# Designing a minibinder against a flavodoxin-like protein

The target is a flavodoxin-like domain-containing protein from Candidatus Bipolaricaulota, or possibly one domain of it.

Target sequence: MKTAVVYYSRFGTTRIVATALAQELGAEVREIKAVRECGFMGMGFRSVFGIRMPIRPMNLDFAGVERVVLCTPIWAGKPANPARTFLQEAKLEGKKLAIAFTTGGGETGPALEAVRKLAAGKGVEVKLLGAIVTRNKDEGKLRAEGKGLAGKLAG

Starting binder: ESLEEYAERLLRENPDSGPSLPELAARARRRFPDVAAERVERTVFALAARTGDRRFKRAVRKFGRDMDDPHPISDEELDRLFARALR

Predicted starting complex, target first:
């Protein structure tokens, strides 16, 4: 199945997970970049109120791709703000969408629901691959866990 | 009554165990429909920060604990940030 892995990463942990997953799948990779990154308080403000952050231009067309895997942190019970912008702008109609979360330890339920609401407006069903806790894990462990997510797609 | 005056009254008159900052901001948005939503939200957030409102501190602490930073901000660092936000 032709797959693209798309990720947003503020601290590098999600990049490690996403790139390891993409390598295991032989998938192309696209990075979501915010136009402007915020400091801690700016991220807190935007996350608490669910304010969308503009993203830098990127290829949002998935022609020739059957499945998109979005790797995003969970911030304030929601996908990170740039990832939410991606979900709203990307041409995902007719595609399979899978989600992998990274988190410091928060719950995934509300974040998955937020993704499903955004995807429902596009008529796209969402599969949760899992959530990777980033706290106290070195790069090697994060890569191993990212590779492990590929097994969830093999079915 | 201005947006700022109304937001101050909302924070003062509602218990911090009751409505959240997003819920209070939603009330302010309904009262001031001609003001951009983000501007209303920023006003409520900035006032809560400036006054040391417990809803603000609680929301920011939870955000800091749960985000994917491999080196999460400590409670001591948060207390310093909160102290600098007071006027």
């Amino acid at each position: 199945m032709k797959t693209a892995v798309v990720y947003y990463s503020r601290f590098g942990t999600t990049r490690i997970v996403a790139t390891a997953l993409a390598q295991e799948l032989g998938a192309e990779v696209r990075e979501i970049k915010a136009v402007r990154e915020c400091g801690f308080m700016g991220m807190g403000f935007r996350s608490v109120f669910g304010i969308r952050m503009p993203i830098r231009p990127m290829n949002l067309d998935f022609a020739g791709v059957e499945r998109v895997v979005l790797c995003t942190p969970i911030w304030a019970g929601k996908p990170a703000n740039p990832a939410r912008t991606f979900l709203q702008e990307a041409k995902l109609e007719g595609k399979k969408l899978a989600i992998a979360f990274t988190t410091g330890g928060g719950e995934t339920g509300p974040a998955l629901e937020a993704v499903r609401k955004l995807a429902a407006g596009k008529g796209v069903e969402v599969k949760l691959l899992g959530a990777i806790v980033t706290r106290n894990k070195d790069e090697g462990k994060l890569r191993a866990e990212g590779k492990g997510l590929a097994g969830k797609l093999a079915g | 009554e201005s947006l700022e005056e109304y937001a101050e009254r909302l924070l003062r008159e509602n218990p911090d165990s009751g409505p959240s900052l997003p819920e209070l901001a939603a009330r302010a948005r309904r009262r001031f429909p001609d003001v951009a939503a983000e501007r209303v939200e920023r006003t409520v957030f900035a006032l809560a920060a400036r006054t040391g409102d417990r809803r603000f501190k609680r929301a920011v602490r939870k955000f800091g604990r749960d985000m994917d930073d491999p080196h999460p901000i400590s409670d001591e660092e948060l207390d310093r940030l909160f102290a600098r936000a007071l006027r």

Every structure and outcome here comes from computational prediction, and nothing is measured at the bench.

## Trial 1: F63A/R65K

We begin in the binder's fourth helix. Phe63 lies against the target's Phe40, Met43, Gly44, Ser47 and Trp75, while Arg65 hydrogen-bonds through its backbone to target Arg135.

Predicted binding is sharply reduced, and the starting design remains the parent, the one we build on. The variant cannot be placed reliably on the target. Lysine keeps arginine's charge, whereas alanine removes a whole ring from a hydrophobic patch, so F63A is the likelier culprit.

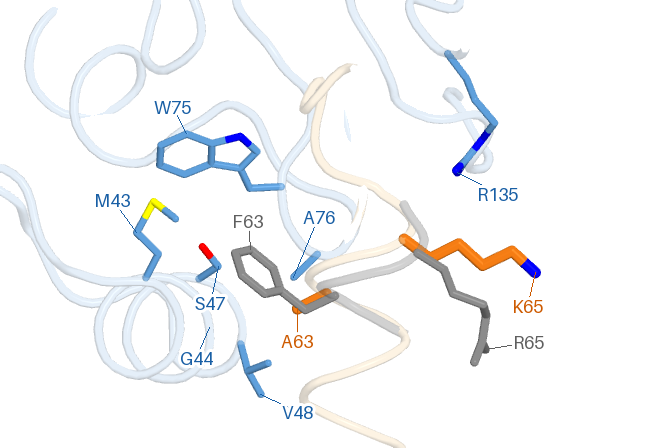
F63A/R65K near target Met43, Ser47, Trp75 and Arg135, with old side chains gray, new ones orange and target residues blue. Only one of the repeated predictions is pictured each time, with dashes for its possible hydrogen bonds; only those that persist from model to model count as bonds in the text.

## Trial 2: F45W/D69M

The binder's Phe45, in helix 3, meets the target's own Phe45 and Phe49. Binder Asp69, in the loop after helix 4, touches target Phe11.

This pair is predicted to strengthen binding and becomes the parent. Trp45 keeps the old contacts and extends to target Gly44 and Val48. Met69 stays on Phe11 and adds a backbone hydrogen bond to target Thr134. A broader ring and an uncharged side chain both plausibly suit these greasy surfaces, though we cannot divide the credit.

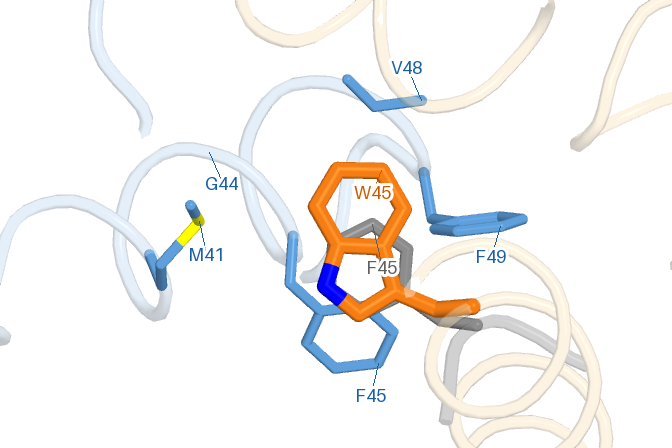
F45W beside target Gly44, Phe45, Val48 and Phe49.

## Trial 3: E41A/R42Q/M67S/A85L

In helix 3, Glu41 touches target Phe45 and Phe49, and Arg42 touches that Phe45 while sitting near the similarly charged target Arg46. Loop residue Met67 contacts target Phe11, Phe40 and Met43, with a backbone bond to Gly104. Ala85, in helix 5, has no consistent partner.

Predicted binding is improved, so we carry all four changes forward. Ala41 and Gln42 keep the aromatic contacts, Ser67 keeps only the backbone bond, and Leu85 grazes target Met41. The binder's Trp45 now reaches target Met41, and its Met69 reaches Phe40. Removing charge beside the rings and relieving repulsion from Arg46 may both help.

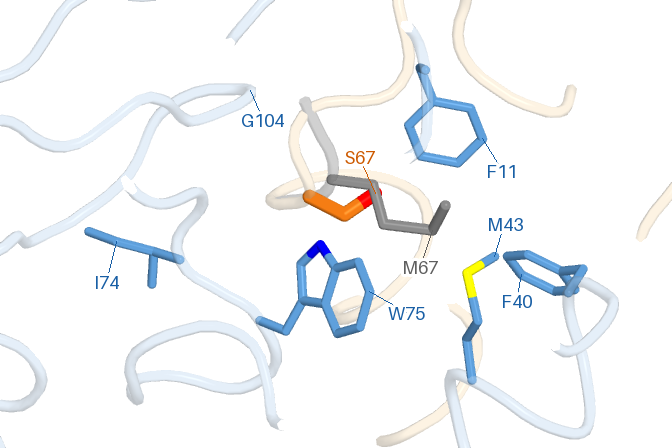
M67S among target Phe11, Phe40, Met43 and Gly104.

## Trial 4: P19A/I73R

Both positions lie in binder loops. Pro19 has no regular contact with the target, and Ile73 rests against target Phe40.

The variant ranks far worse, and we keep the parent. Arg73 still reaches Phe40, but binder Asp68 loses target Phe11, Thr102 and Thr134. A charge in this hydrophobic spot may unsettle the loop, although losing a rigid proline could also matter.

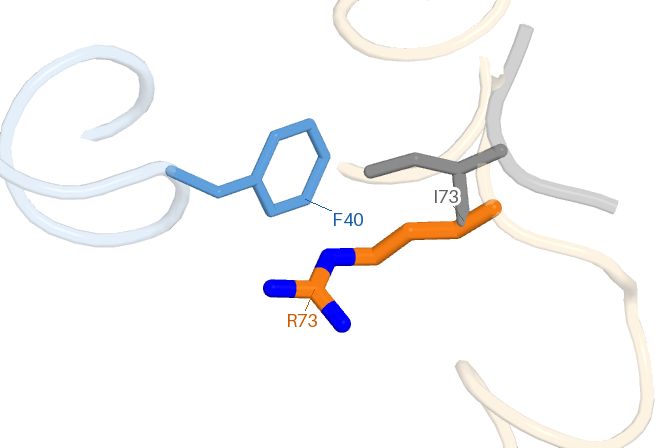
I73R next to target Phe40.

## Trial 5: F56L/D68L

Phe56, in helix 4, touches target Met41. The binder's Asp68 nestles against target Phe11, Pro73 and Thr102, and hydrogen-bonds to Trp75 and, through backbone, to Thr134.

The result is a much poorer predicted binder, and we discard it. Leu56 loses Met41, and Leu68 trades the aspartate's partners for target Thr103. Binder residues 66 and 67 also lose backbone bonds to target Thr103 and Gly104. Leucine's side chain cannot hydrogen-bond, so the loop has probably lost a polar anchor.

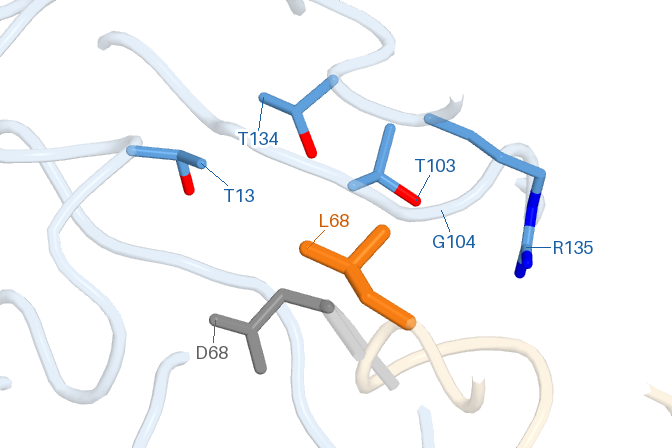
D68L near target Thr13, Thr103, Gly104 and Thr134, with the old binder superposed on the new pose.

## Trial 6: L21Y/R65A

Leu21, in helix 2, leans on target Phe49, and binder Arg65 makes its backbone bond to target Arg135.

These changes are predicted to weaken binding, so the parent stands. Both contacts survive, and a backbone bond indeed needs no particular side chain. However, binder Pro22 loses Phe49 and Trp45 loses target Met41. Perhaps the bulkier tyrosine displaces its neighbors, though Ala65 may contribute.

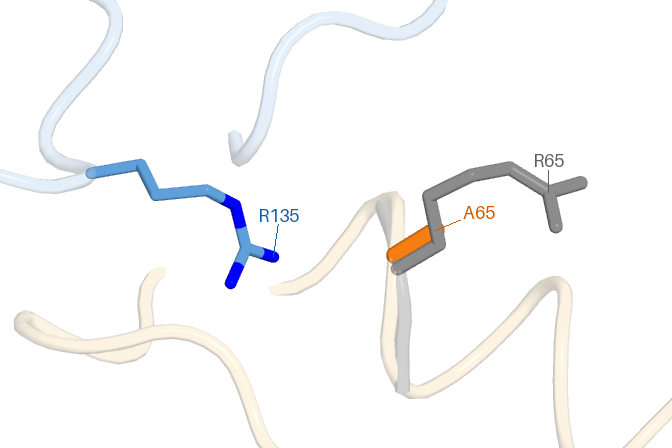
R65A beside target Arg135.

## Trial 7: P22I/W45Y/F63L/R65E

Pro22, in helix 2, touches target Val48 and Phe49. Binder Trp45 spans the target helix from Met41 to Phe49, Phe63 covers the patch around target Phe40 and Trp75, and Arg65 bonds to target Arg135.

The combination is predicted to be strongly deleterious and is dropped. No trustworthy complex emerges, so we have no new contacts to read. Shrinking both central aromatic residues at once may remove too much hydrophobic surface.

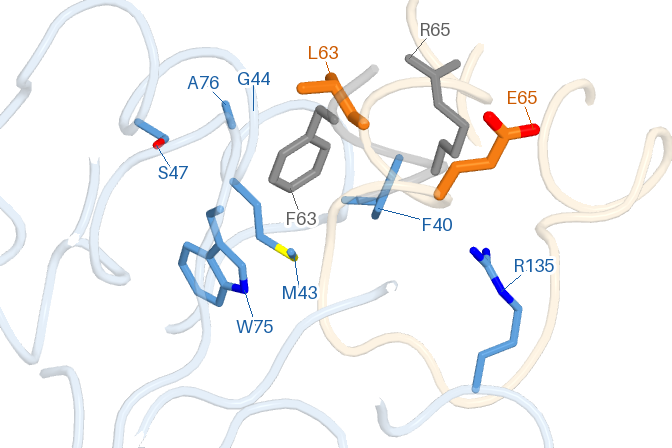
F63L/R65E with target Phe40, Met43, Trp75 and Arg135.

## Trial 8: F63V/R65E/S67M/L81I

Again we change Phe63, on the target's Phe40 patch, and Arg65, by target Arg135. Binder Ser67 shares a backbone bond with target Gly104, and Leu81, in helix 5, touches target Phe40 and Met41.

Predicted binding is reduced, and the parent stays. Val63 reaches only Phe40 and Gly44, Glu65 keeps its bond, and Ile81 loses Phe40. Met67 touches target Phe11, Phe40, Met43 and Trp75 but gives up the Gly104 bond. Methionine seems to cover some of the surface the ring vacates, without making up for the losses.

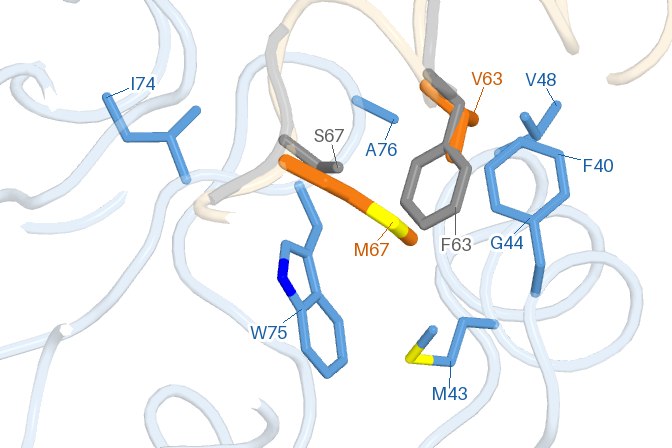
F63V/S67M among target Phe40, Met43, Gly44 and Trp75.

## Trial 9: S67H/L85Y

The binder's Ser67 holds its backbone against target Gly104, and Leu85 just brushes target Met41.

This variant ranks much worse and is set aside. His67 touches target Phe40 but loses the Gly104 bond, binder Met69 comes off Phe40, and Tyr85 finds no lasting partner. A ring at 67 may crowd the loop and pull its backbone away from the target.

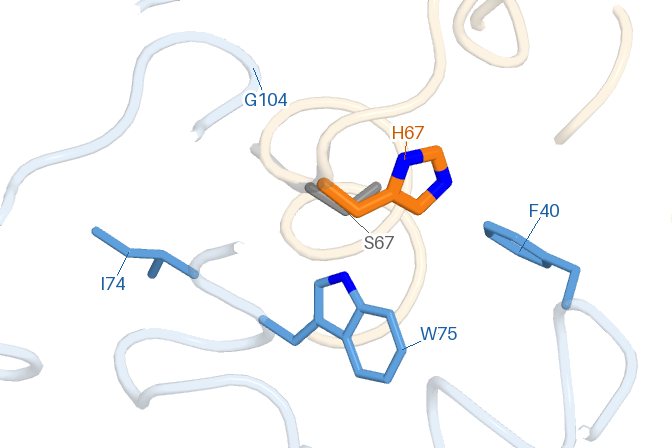
S67H near target Phe40, Trp75 and Gly104.

## Trial 10: E38Q/F63L/P72I/L81F

Glu38, in helix 3, touches target Phe45 and Ile51, and the loop's Pro72 touches target Arg135. Binder Phe63 and Leu81 both contact target Phe40, with Leu81 also on Met41.

We get a poorer predicted binder and retain the parent. Leu63 holds target Phe40, Met43 and Trp75 but not Gly44 or Ser47. Gln38 loses Phe45, Phe81 loses Phe40, and Ile72 adds target Asn136. Binder Asp68 also loses its bond to Trp75. New contacts do form around helix 4, but apparently cannot offset the thinner hydrophobic cover and looser anchor.

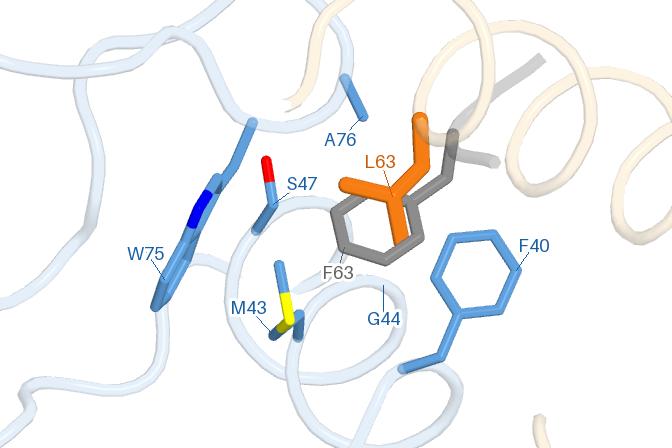
F63L against target Phe40, Met43, Gly44, Ser47 and Trp75.

## Trial 11: P22T/A41P/F63K/D66E

Binder Pro22 and Ala41 both touch target Phe49, and Phe63 sits by target Phe40 and Trp75. Asp66, at the end of helix 4, makes backbone bonds to target Thr103 and Gly104.

Predicted binding is greatly reduced, leaving the parent in place. The model finds no dependable arrangement for the complex. Lysine brings charge into a hydrophobic patch and proline can distort helix 3, so either might be responsible.

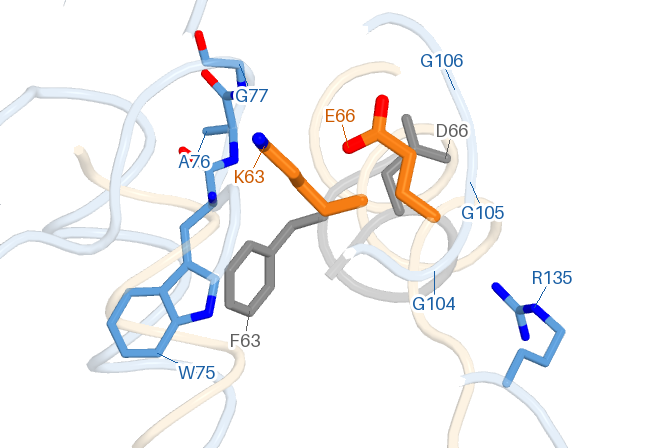
F63K/D66E near target Trp75, Gly104 and Arg135, with the variant overlaid on the earlier design's pose.

## Trial 12: P22K/F63R/R65L/M69S

Here the binder's Pro22 touches target Val48 and Phe49, Phe63 and Met69 share target Phe40, and Arg65 bonds to target Arg135. Met69 also touches target Phe11.

The set is predicted to weaken binding severely, and we leave it behind. Again the binding geometry is uncertain. Nonpolar side chains facing aromatic residues have turned charged or polar, which probably works against burying them.

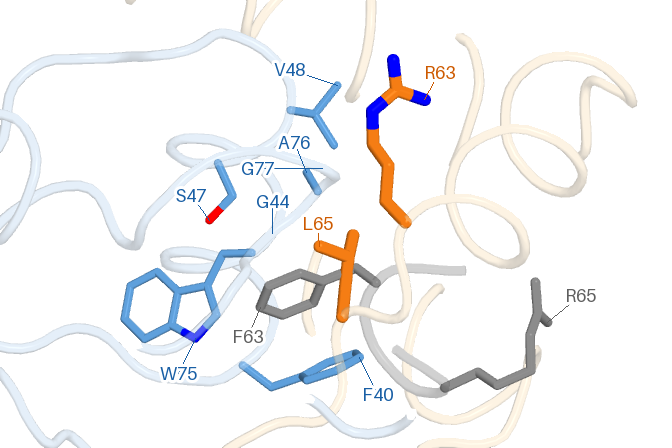
F63R/R65L near target Phe40, Ser47 and Trp75, with the variant overlaid on the earlier design's pose.

## Trial 13: Y6A/P72K

Tyr6, in helix 1, makes no persistent contact with the target. Binder Pro72 lies against target Arg135.

The pair is predicted to be beneficial and gives us a new parent. Lys72 stays on Arg135, which gains hydrogen bonds to the backbone of binder Gly64, Ser67 and Met69. Meanwhile, binder Phe63 loses target Ser47, and Asp68 loses target Thr102 and Thr134. Charge attraction cannot explain a lysine beside an arginine. Removing proline may instead let the loop settle around Arg135, though an indirect effect of Ala6 remains possible.

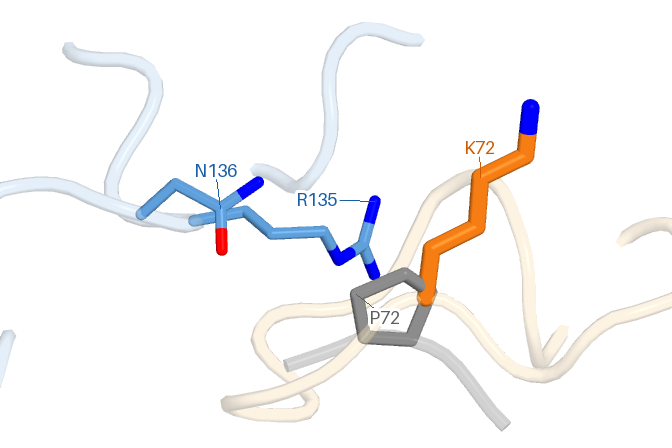
P72K beside target Arg135 and Asn136.

## Trial 14: L21Y/A25F

Back in helix 2, Leu21 and Ala25 both touch target Phe49.

The variant is a far poorer predicted binder, so neither change is kept. Both rings contact Phe49, with Tyr21 adding target Val48 and Phe25 adding Ile51. Binder Glu38 even gains a salt bridge to target Arg46. But binder Pro22 loses Val48 and Phe49, and Ser67 loses its Arg135 bond. As in trial 6, extra bulk here seems to push Pro22 away.

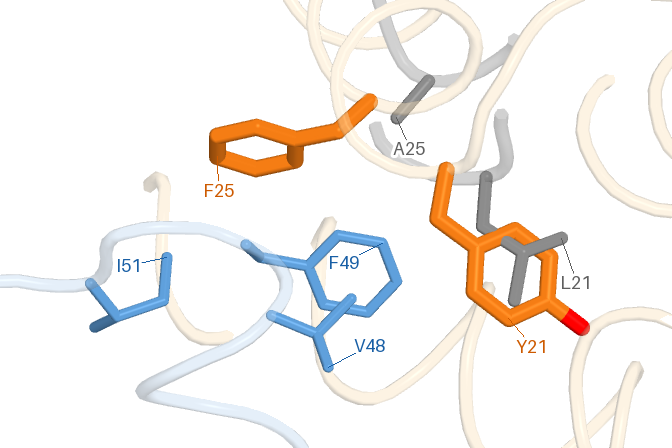
L21Y/A25F around target Val48, Phe49 and Ile51.

## Trial 15: E38V/L78M

Binder Glu38 touches target Phe45 and Ile51, while Leu78, in helix 5, touches target Phe40.

Predicted binding is essentially unchanged, and we stay with the parent. Val38 keeps Ile51 but loses Phe45, and Met78 still meets Phe40. These positions look tolerant, unless opposing effects cancel.

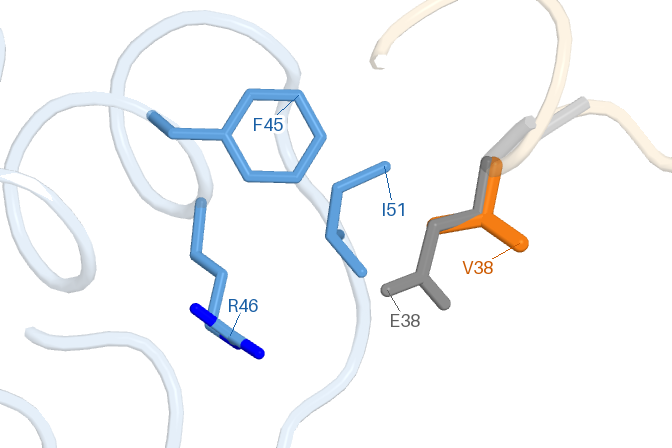
E38V near target Phe45, Arg46 and Ile51.

## Trial 16: L21V/A41Y/G64Y/I73V

Binder Leu21 touches target Phe49, and Ala41 touches target Phe45 and Phe49. Gly64, in helix 4, makes a backbone bond to target Arg135, and Ile73 contacts target Phe40.

This design ranks far worse and is not adopted. Val21 only skims Phe49, and Val73 loses Phe40. Tyr41 adds target Ile51, while Tyr64 trades the Arg135 bond for contact with Phe40. Binder Trp45 loses target Met41 and Gly44. The tyrosines may wedge the surfaces apart where the valines fall short.

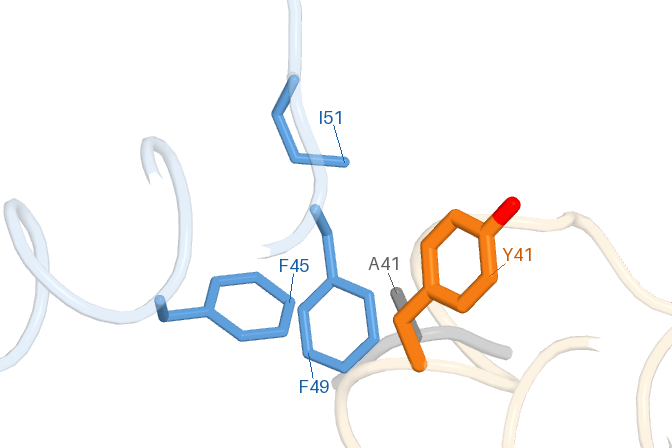
A41Y with target Phe45, Phe49 and Ile51.

## The final design

The best design comes from trial 13 and carries Y6A/E41A/R42Q/F45W/M67S/D69M/P72K/A85L. It is a far better predicted binder than the start, with a confidently modelled interface.

Final sequence: ESLEEAAERLLRENPDSGPSLPELAARARRRFPDVAAERVAQTVWALAARTGDRRFKRAVRKFGRDSDMPHKISDEELDRLFARLLR

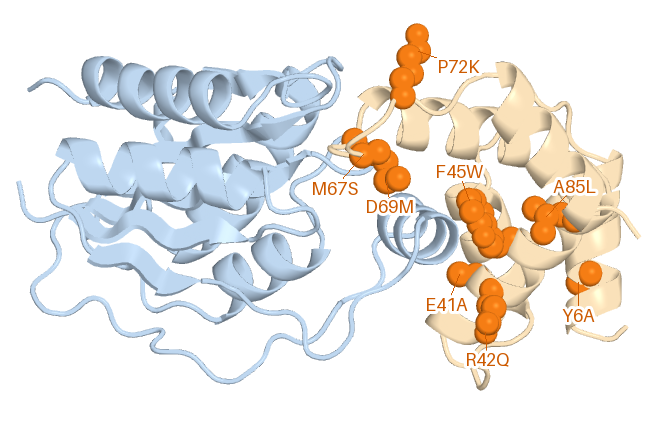
The whole final complex, with the target pale blue, the binder pale orange and side chains that differ from the start as orange spheres.

## What this target wants

Every trial combines changes, so our lessons about individual positions are inferences.

The predictions favor hydrophobic cover over the target's helix from Phe40 to Phe49, centered on the binder's Trp45 and Phe63. Every variant that replaces Phe63 ranks worse. Around these rings, they favor modest nonpolar side chains: Leu21, Pro22, Ala25 and Ala41 by target Phe49, and Ile73 and Leu78 by target Phe40. Binder Phe56 and Leu81 cover target Met41, and a neutral residue at 42 avoids repelling target Arg46.

In the binder's loop, the predictions favor polar anchoring. Asp68 bonds to target Trp75, while the backbone from 64 to 69 engages target Thr103, Gly104 and Arg135. Small residues at 64 and 67, methionine at 69 and lysine in place of proline at 72 suit that arrangement.

They disfavor charge at 63 or 73, a hydrophobic replacement for Asp68, and rings at 21, 25, 41, 64 or 67, where added contacts tend to come at the expense of existing ones.